Mutating a minibinder against an FHA domain-containing protein

Target, an FHA domain-containing protein from Euteleostomi: MSVTSWFLVSSGGTRHRLPREMIFVGRDDCELMLQSRSVDKQHAVINYEAGTDEHKVKDLGSLNGTFVNDVRIQEQMYITLKLEDKLRFGYDILFICLADTITTDMKSSPVDSSSAKSHPMVKVLPP

Starting binder: ENIYERMRRENGMNDAEYLRALDSIATAILKEVSEKGVSERELRRLLRLAELALRALDRMEPKEEADAWERRMLIIFVSKIRARIKRRLAAQ

Structure prediction before any mutation:
């Protein structure tokens, strides 16, 4: 069985796993907390579409914008995050969207997920 | 017919326009909940508004698949806002 997990990788290399649920993104009381004055308290939402196994970002009308590959996205509209997309919130919070596929050895035990393999093909891009 | 359904009817909104209006309303609720010093009375008012929005969304029967998708996403969004309001009220 293979499981794909999606991550936002910060410019410093920290991996923030995206859960398979809606999360709030912002400076205050958000699942993804961003430490920047250029980011609104409630800046964006990242949601998960189970039918397509995709994460989508929606800007909540932020002052300084949300950017995918340097393009300011339209507020209140979901945009699918694709492998290696650059995602920026405000002026200075930059992530690269990456994924790892973990393959579980089904011959050993169908319930033993602790033996999962990870195959990261990750290149760190500078901001 | 609640206040949001009346708004739709009085303004002749199609499904997409209505969903955009409810999205803007839900976003405003989220921002108000997130302000410092929000009173318990204000939180209860915001909770009521979120619940009315969920009812309005539940009653919709969108004609286009894209609008059906937006309805589903907005139900999740408003539900998460409602949960945050309830957590804030429980902490009072």
């Amino acid at each position: 069985m293979s499981v794909t997990s999606w991550f936002l990788v910060s410019s410093g290399g920290t991996r923030h796993r995206l859960p398979r649920e809606m999360i709030f993104v912002g400076r205050d009381d958000c699942e993804l907390m961003l430490q920047s004055r250029s980011v609104d308290k409630q800046h964006a939402v990242i949601n998960y579409e189970a039918g397509t196994d995709e994460h989508k970002v929606k800007d909540l009308g932020s002052l300084n914008g949300t950017f995918v590959n340097d393009v300011r996205i339209q507020e209140q509209m979901y945009i699918t995050l694709k492998l290696e997309d650059k995602l920026r919130f405000g002026y200075d919070i930059l992530f690269i969207c990456l994924a790892d596929t973990i393959t579980t050895d089904m011959k050993s035990s169908p319930v033993d997920s602790s033996s999962a393999k990870s195959h990261p093909m990750v290149k760190v891009l500078p901001p | 017919e609640n206040i949001y359904e009346r708004m739709r009817r009085e303004n002749g909104m199609n499904d997409a326009e209505y969903l955009r209006a409810l999205d803007s309303i839900a976003t405003a609720i989220l921002k108000e909940v997130s302000e410092k010093g929000v009173s318990e009375r204000e939180l209860r008012r915001l909770l009521r508004l979120a619940e009315l929005a969920l009812r309005a969304l539940d009653r919709m029967e969108p004609k286009e698949e894209a609008d059906a998708w937006e309805r589903r996403m907005l139900i999740i969004f408003v539900s998460k806002i409602r949960a945050r309001i309830k957590r804030r009220l429980a902490a009072q």

Every structure here, and every gain, loss or lack of change, is computed rather than measured.

1. The starting binder, our first baseline, receives M73L and K80N in helix 4. M73 rests on target Y78, while K80 lies across target M22, I23 and F24, hydrogen-bonding to the M22 backbone and forming a salt bridge with target E31. Predicted affinity decreases sharply. L73 keeps Y78 and adds a backbone hydrogen bond to target N47, but N80 retains only packing on M22 and F24. The lost lysine contacts may matter, though either mutation could be responsible.

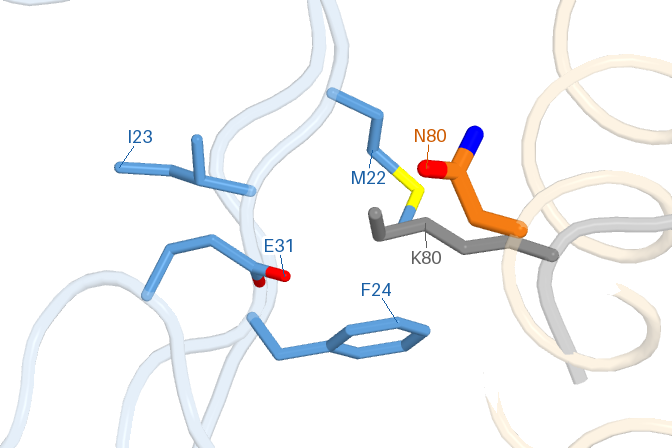
K80N near target M22, I23, F24 and E31, with the old side chain gray, the new one orange and target residues blue. Each close-up shows one of several predicted models, with close polar atoms joined by dashes; some don't hold up in repeat predictions, and the text doesn't count them.

2. K80H and R84V change that lysine and an arginine one turn along. R84 packs against target F24 and D29, hydrogen-bonds to target Q42 and the D29 backbone, and pairs with the D29 charge. The variant scores far below the baseline. It cannot be placed reliably on the target, perhaps because two long, positive side chains no longer meet the acidic patch of target D29 and E31.

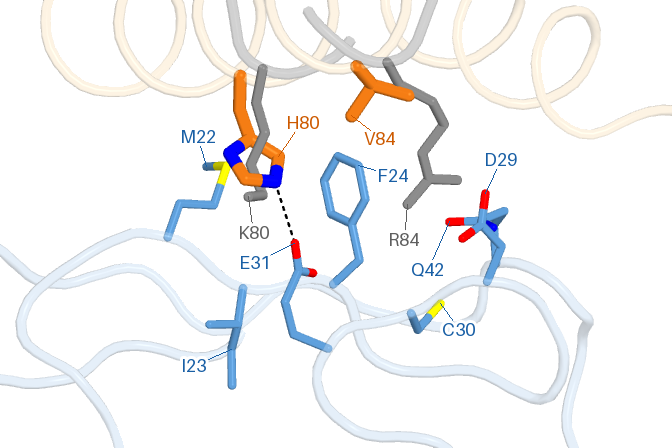
K80H and R84V beside target M22, F24, D29, E31 and Q42.

3. I3Q in helix 1 and S24G in helix 2 replace residues with no lasting target contact. Predicted affinity increases, and both mutations enter the baseline. Neither new residue engages the target steadily, so the contacts do not explain the gain.

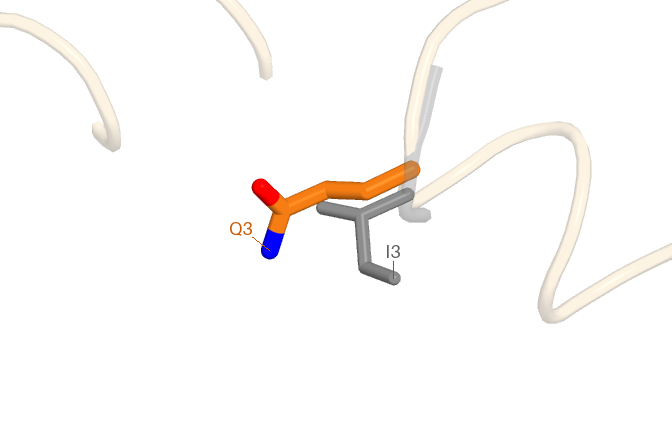
I3Q, with no target residue near enough to draw.

4. L30V shortens a helix 2 residue that sits against target F24 and Q42, and R84A truncates the arginine that reaches target F24, D29 and Q42. The design is predicted to bind much more weakly. V30 keeps both partners, whereas A84 holds none. Binder S34 also loses its packing on Q42, while binder K31 and F77 gain contacts with target G61 and V45, respectively. Loss of the arginine's polar network is the likeliest cause.

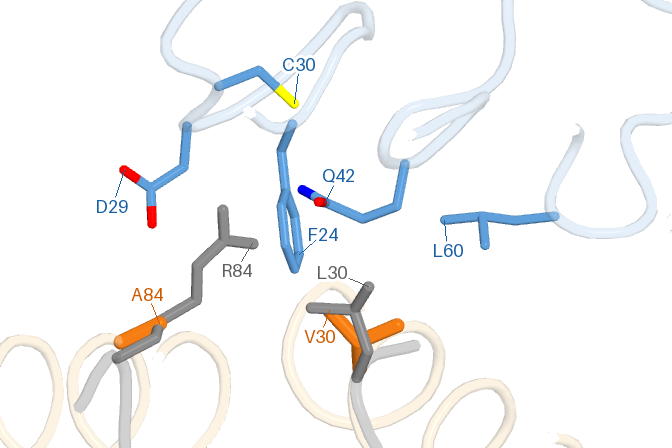
R84A and L30V with target F24, D29, Q42 and L60.

5. F77W and R87N both fall in helix 4. F77 nestles against the hydrophobic target residues M22, F24 and L60, and R87 forms a salt bridge with target D29. This is a far poorer predicted binder, and its position on the target is uncertain. Tryptophan may be too bulky for the patch, and asparagine cannot supply the charge, but the two effects cannot be separated.

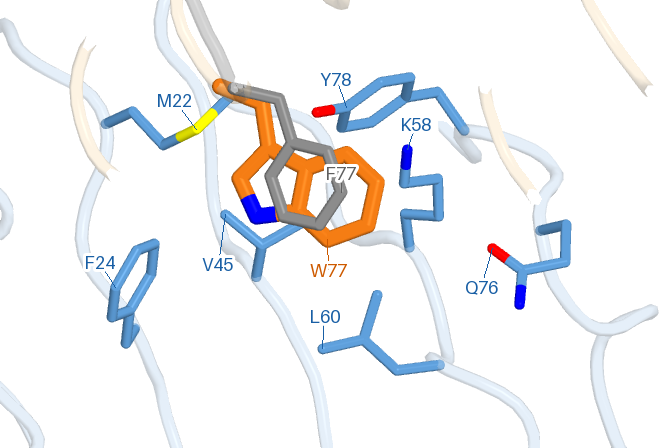
F77W among target M22, F24, V45, K58 and L60.

6. R20F alters a helix 2 residue without a steady partner, and M73P replaces the methionine on target Y78. Predicted affinity is essentially unchanged, so the baseline stays. F20 grazes target Q76, and P73 still meets Y78. Binder W69 loses its packing on target K56 and Y78, while binder R72 gains a salt bridge to target E49, possibly in compensation. Proline often disrupts helices but appears tolerated here.

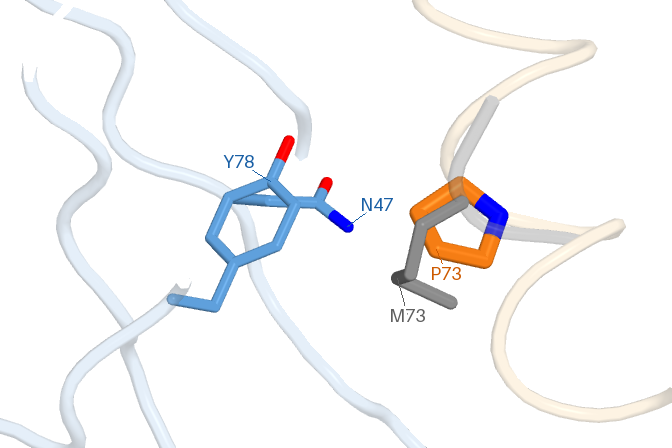
M73P next to target N47 and Y78.

7. K31Y changes the helix 2 lysine that hydrogen-bonds to the backbone of target L60, and R84V replaces the arginine on target F24, D29 and Q42. Predicted affinity decreases steeply. Y31 preserves the backbone bond and adds packing on Q42, but V84 touches only F24. As in trials 2 and 4, a large loss accompanies removal of R84, suggesting that a small nonpolar residue cannot replace its charge and hydrogen bonds.

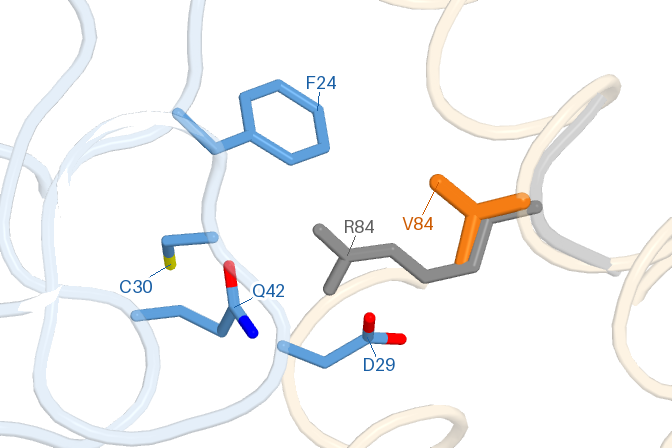
R84V facing target F24, D29, C30 and Q42.

8. D23N in helix 2 is paired with W69H in helix 4. D23 forms a salt bridge with target K58, while W69 hydrogen-bonds to target E49 and leans on target E49, K56 and Y78. The variant is expected to be a weaker binder. N23 hydrogen-bonds to K58 and target Q76, and H69 keeps only its E49 contacts. Since trial 6 sheds the same tryptophan packing without net cost, the missing salt bridge is a plausible, unproven cause.

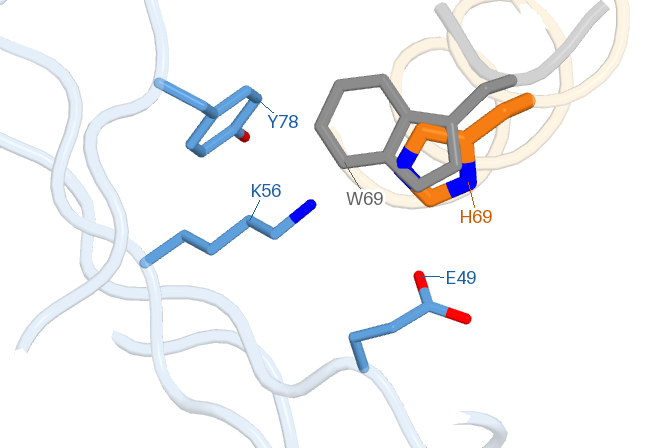
W69H alongside target E49, K56 and Y78.

9. M73Q and K80Y revisit the methionine on target Y78 and the lysine spanning target M22, I23, F24 and E31. The pair scores far below the baseline. Q73 keeps Y78 and adds a hydrogen bond to target N47, while Y80 covers M22 and F24 but loses I23 and the salt bridge. A bulky, neutral ring may fit poorly where a flexible lysine reaches past hydrophobic residues to an acid.

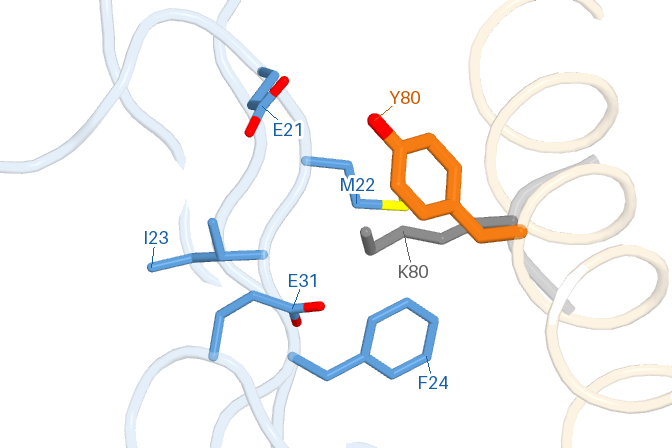
K80Y with target E21, M22, I23, F24 and E31.

10. F77Y adds a hydroxyl to the ring on target M22, F24 and L60, and K80A trims the lysine that reaches target E31. The design scores about level with the baseline and is not kept. Y77 contacts target M22, V45 and K58, and A80 still touches M22 and F24. Binder I81 and M73 gain packing on target F24 and N47, respectively, while binder I76 leaves M22. The E31 salt bridge is therefore dispensable in this setting, perhaps because repacking offsets it, and lost charge may not fully explain trials 1 and 9.

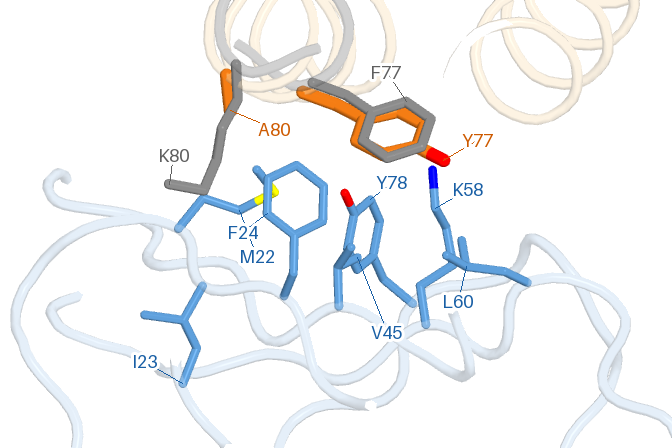
F77Y and K80A amid target M22, F24, V45, K58 and L60.

11. M73K and R87K put lysines in place of the methionine on target Y78 and an arginine paired with target D29. The variant is predicted to bind more weakly. K73 stays on Y78, K87 only brushes D29, and binder W69 slips off target K56 and Y78. Lysine at 87 may lack the reach and geometry of arginine, although the new charge at 73 could also contribute.

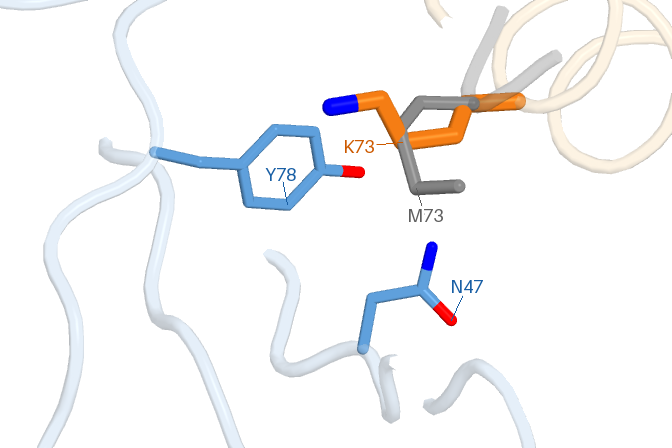
M73K near target N47 and Y78.

12. Q3E changes a helix 1 residue with no persistent target contact, and I76L changes a helix 4 residue resting on target M22. Predicted affinity holds about steady, and neither mutation is retained. E3 remains unengaged, while L76 makes only glancing contact with M22 and target N47. Close packing from position 76 seems to contribute little.

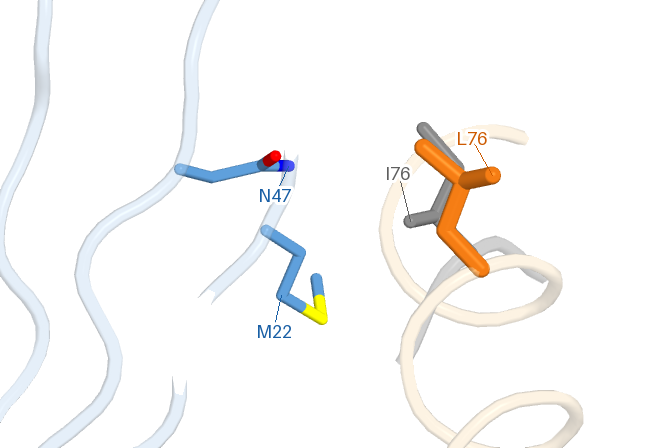
I76L beside target M22 and N47.

13. T27I in helix 2 comes with M73P. T27 sits against target L60 and hydrogen-bonds to target Q76, while M73 lies on target Y78. The design is predicted to bind more tightly and becomes the baseline. I27 packs against both L60 and Q76, and P73 keeps Y78. Binder R20 and D23 gain hydrogen bonds to Q76, though binder S34 and W69 lose some packing. Because M73P is part of a neutral pair in trial 6, T27I is the likelier contributor, without being isolated. Isoleucine may cover L60 better while its neighbors satisfy the Q76 hydrogen bonding.

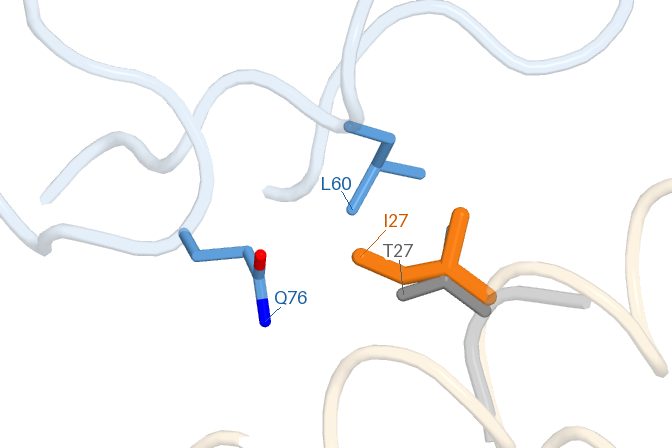
T27I against target L60 and Q76.

14. R72Y and F77M, both in helix 4, replace an arginine now paired with target E49 and the ring on target M22, F24 and L60. There is no clear change in predicted affinity, and the baseline stands. Y72 has no stable partner, M77 keeps M22 and F24, and binder R84 loses its packing on F24. The E49 salt bridge appears optional, and a flexible hydrophobic side chain seems adequate at 77.

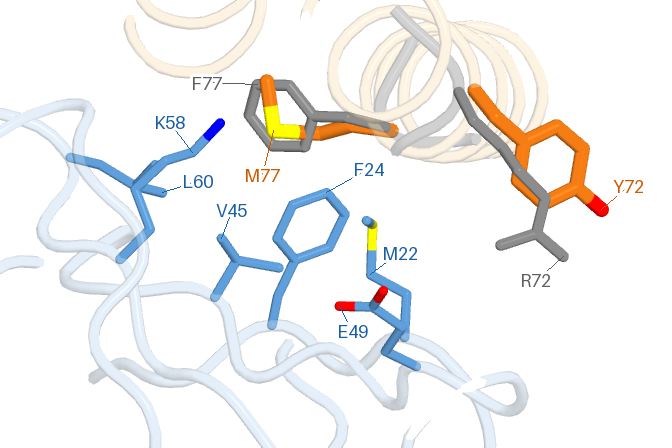
F77M and R72Y with target M22, F24, E49 and L60.

15. K31V replaces the helix 2 lysine bonded to the backbone of target L60, and I81R replaces a helix 4 residue that skims target F24. The result is a much poorer predicted binder, with no dependable bound arrangement. Valine has no side-chain hydrogen-bond donor, and arginine may force bulk and charge against a hydrophobic surface, but there are no contacts to test either idea.

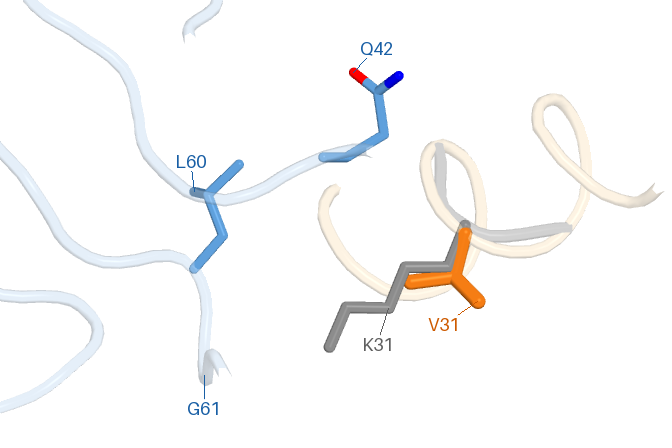
K31V near target Q42, L60 and G61, with the variant laid onto the earlier design's pose.

16. F77Y and K80Y change two residues that share target M22 and F24, with F77 also reaching target L60 and K80 target E31. Predicted affinity decreases greatly, and the modelled complex is too uncertain to assign contacts. F77Y is tolerated beside alanine in trial 10, on an earlier baseline, whereas K80Y also accompanies the large loss in trial 9. Crowding by tyrosine at 80 is a reasonable inference.

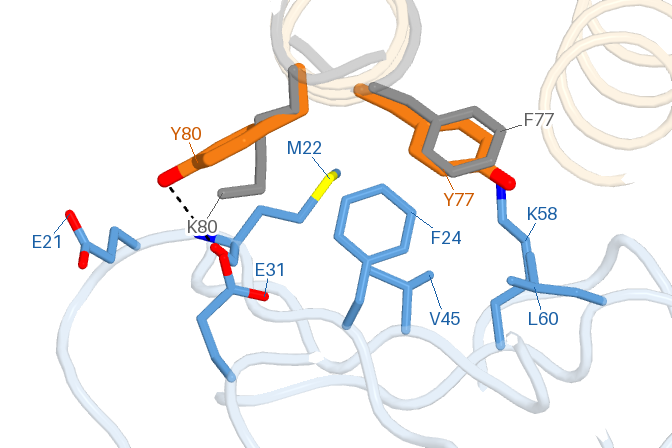
F77Y and K80Y among target M22, F24, E31, K58 and L60.

17. W69K and F77E replace two aromatic residues in helix 4, the first resting on target E49 and the second on target M22, F24 and L60. The variant is expected to be a far weaker binder. K69 finds no steady partner, and E77 keeps M22 and F24 but trades L60 for a salt bridge with target K58. Binder R72 and R84 lose their contacts with E49 and F24, respectively. Placing a carboxylate on a hydrophobic patch probably costs more than the new bridge returns, though W69K may share the blame.

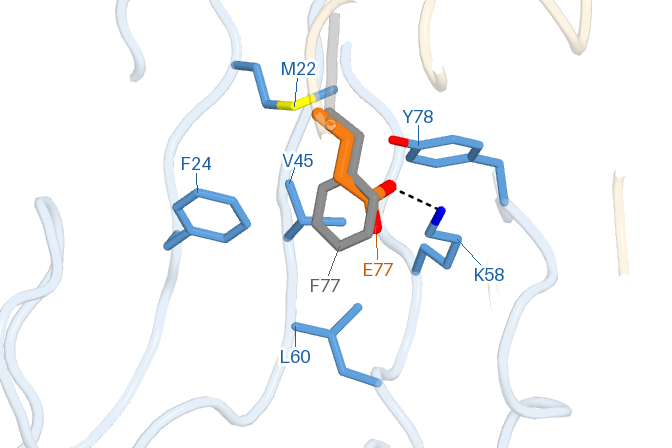
F77E surrounded by target M22, F24, V45, K58 and L60.

The best design comes from trial 13, carries I3Q, S24G, T27I and M73P, and is predicted to bind far more tightly than the start, with a confidently modelled interface.

Final binder: ENQYERMRRENGMNDAEYLRALDGIAIAILKEVSEKGVSERELRRLLRLAELALRALDRMEPKEEADAWERRPLIIFVSKIRARIKRRLAAQ

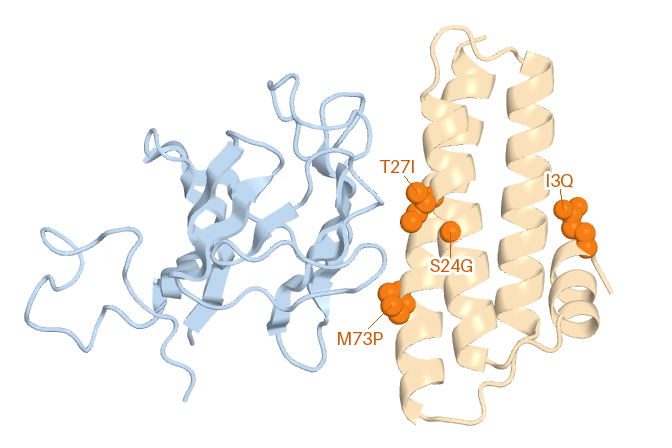
The final complex, with the target pale blue, the binder pale orange and side chains that differ from the start as orange spheres.

The predictions favor a binder that covers target M22, F24 and L60 with hydrophobic side chains and meets the surrounding charges with opposite ones. On binder helix 4, they favor arginine at 84, reaching target D29 and Q42, with binder R87 and R88 also pairing with D29. Position 77 suits phenylalanine, although methionine and tyrosine each appear in a neutral pair. Position 80 suits lysine, which combines packing with a salt bridge to target E31, and the only tolerated replacement is alanine alongside F77Y. On binder helix 2, the favored arrangement has D23 opposite target K58, I27 on target L60 and Q76, L30 on target F24 and Q42, and K31 bonded to the target L60 backbone. Binder positions 72 and 76 appear more forgiving, and 73 accepts proline.

The predictions disfavor variants that remove R84, put tyrosine, histidine or asparagine at 80, or put tryptophan or glutamate at 77, as well as K31V with I81R. Smaller predicted losses accompany the pairs that give up the D23 or R87 salt bridge. Every trial changes two residues, so these preferences for single positions remain inferences.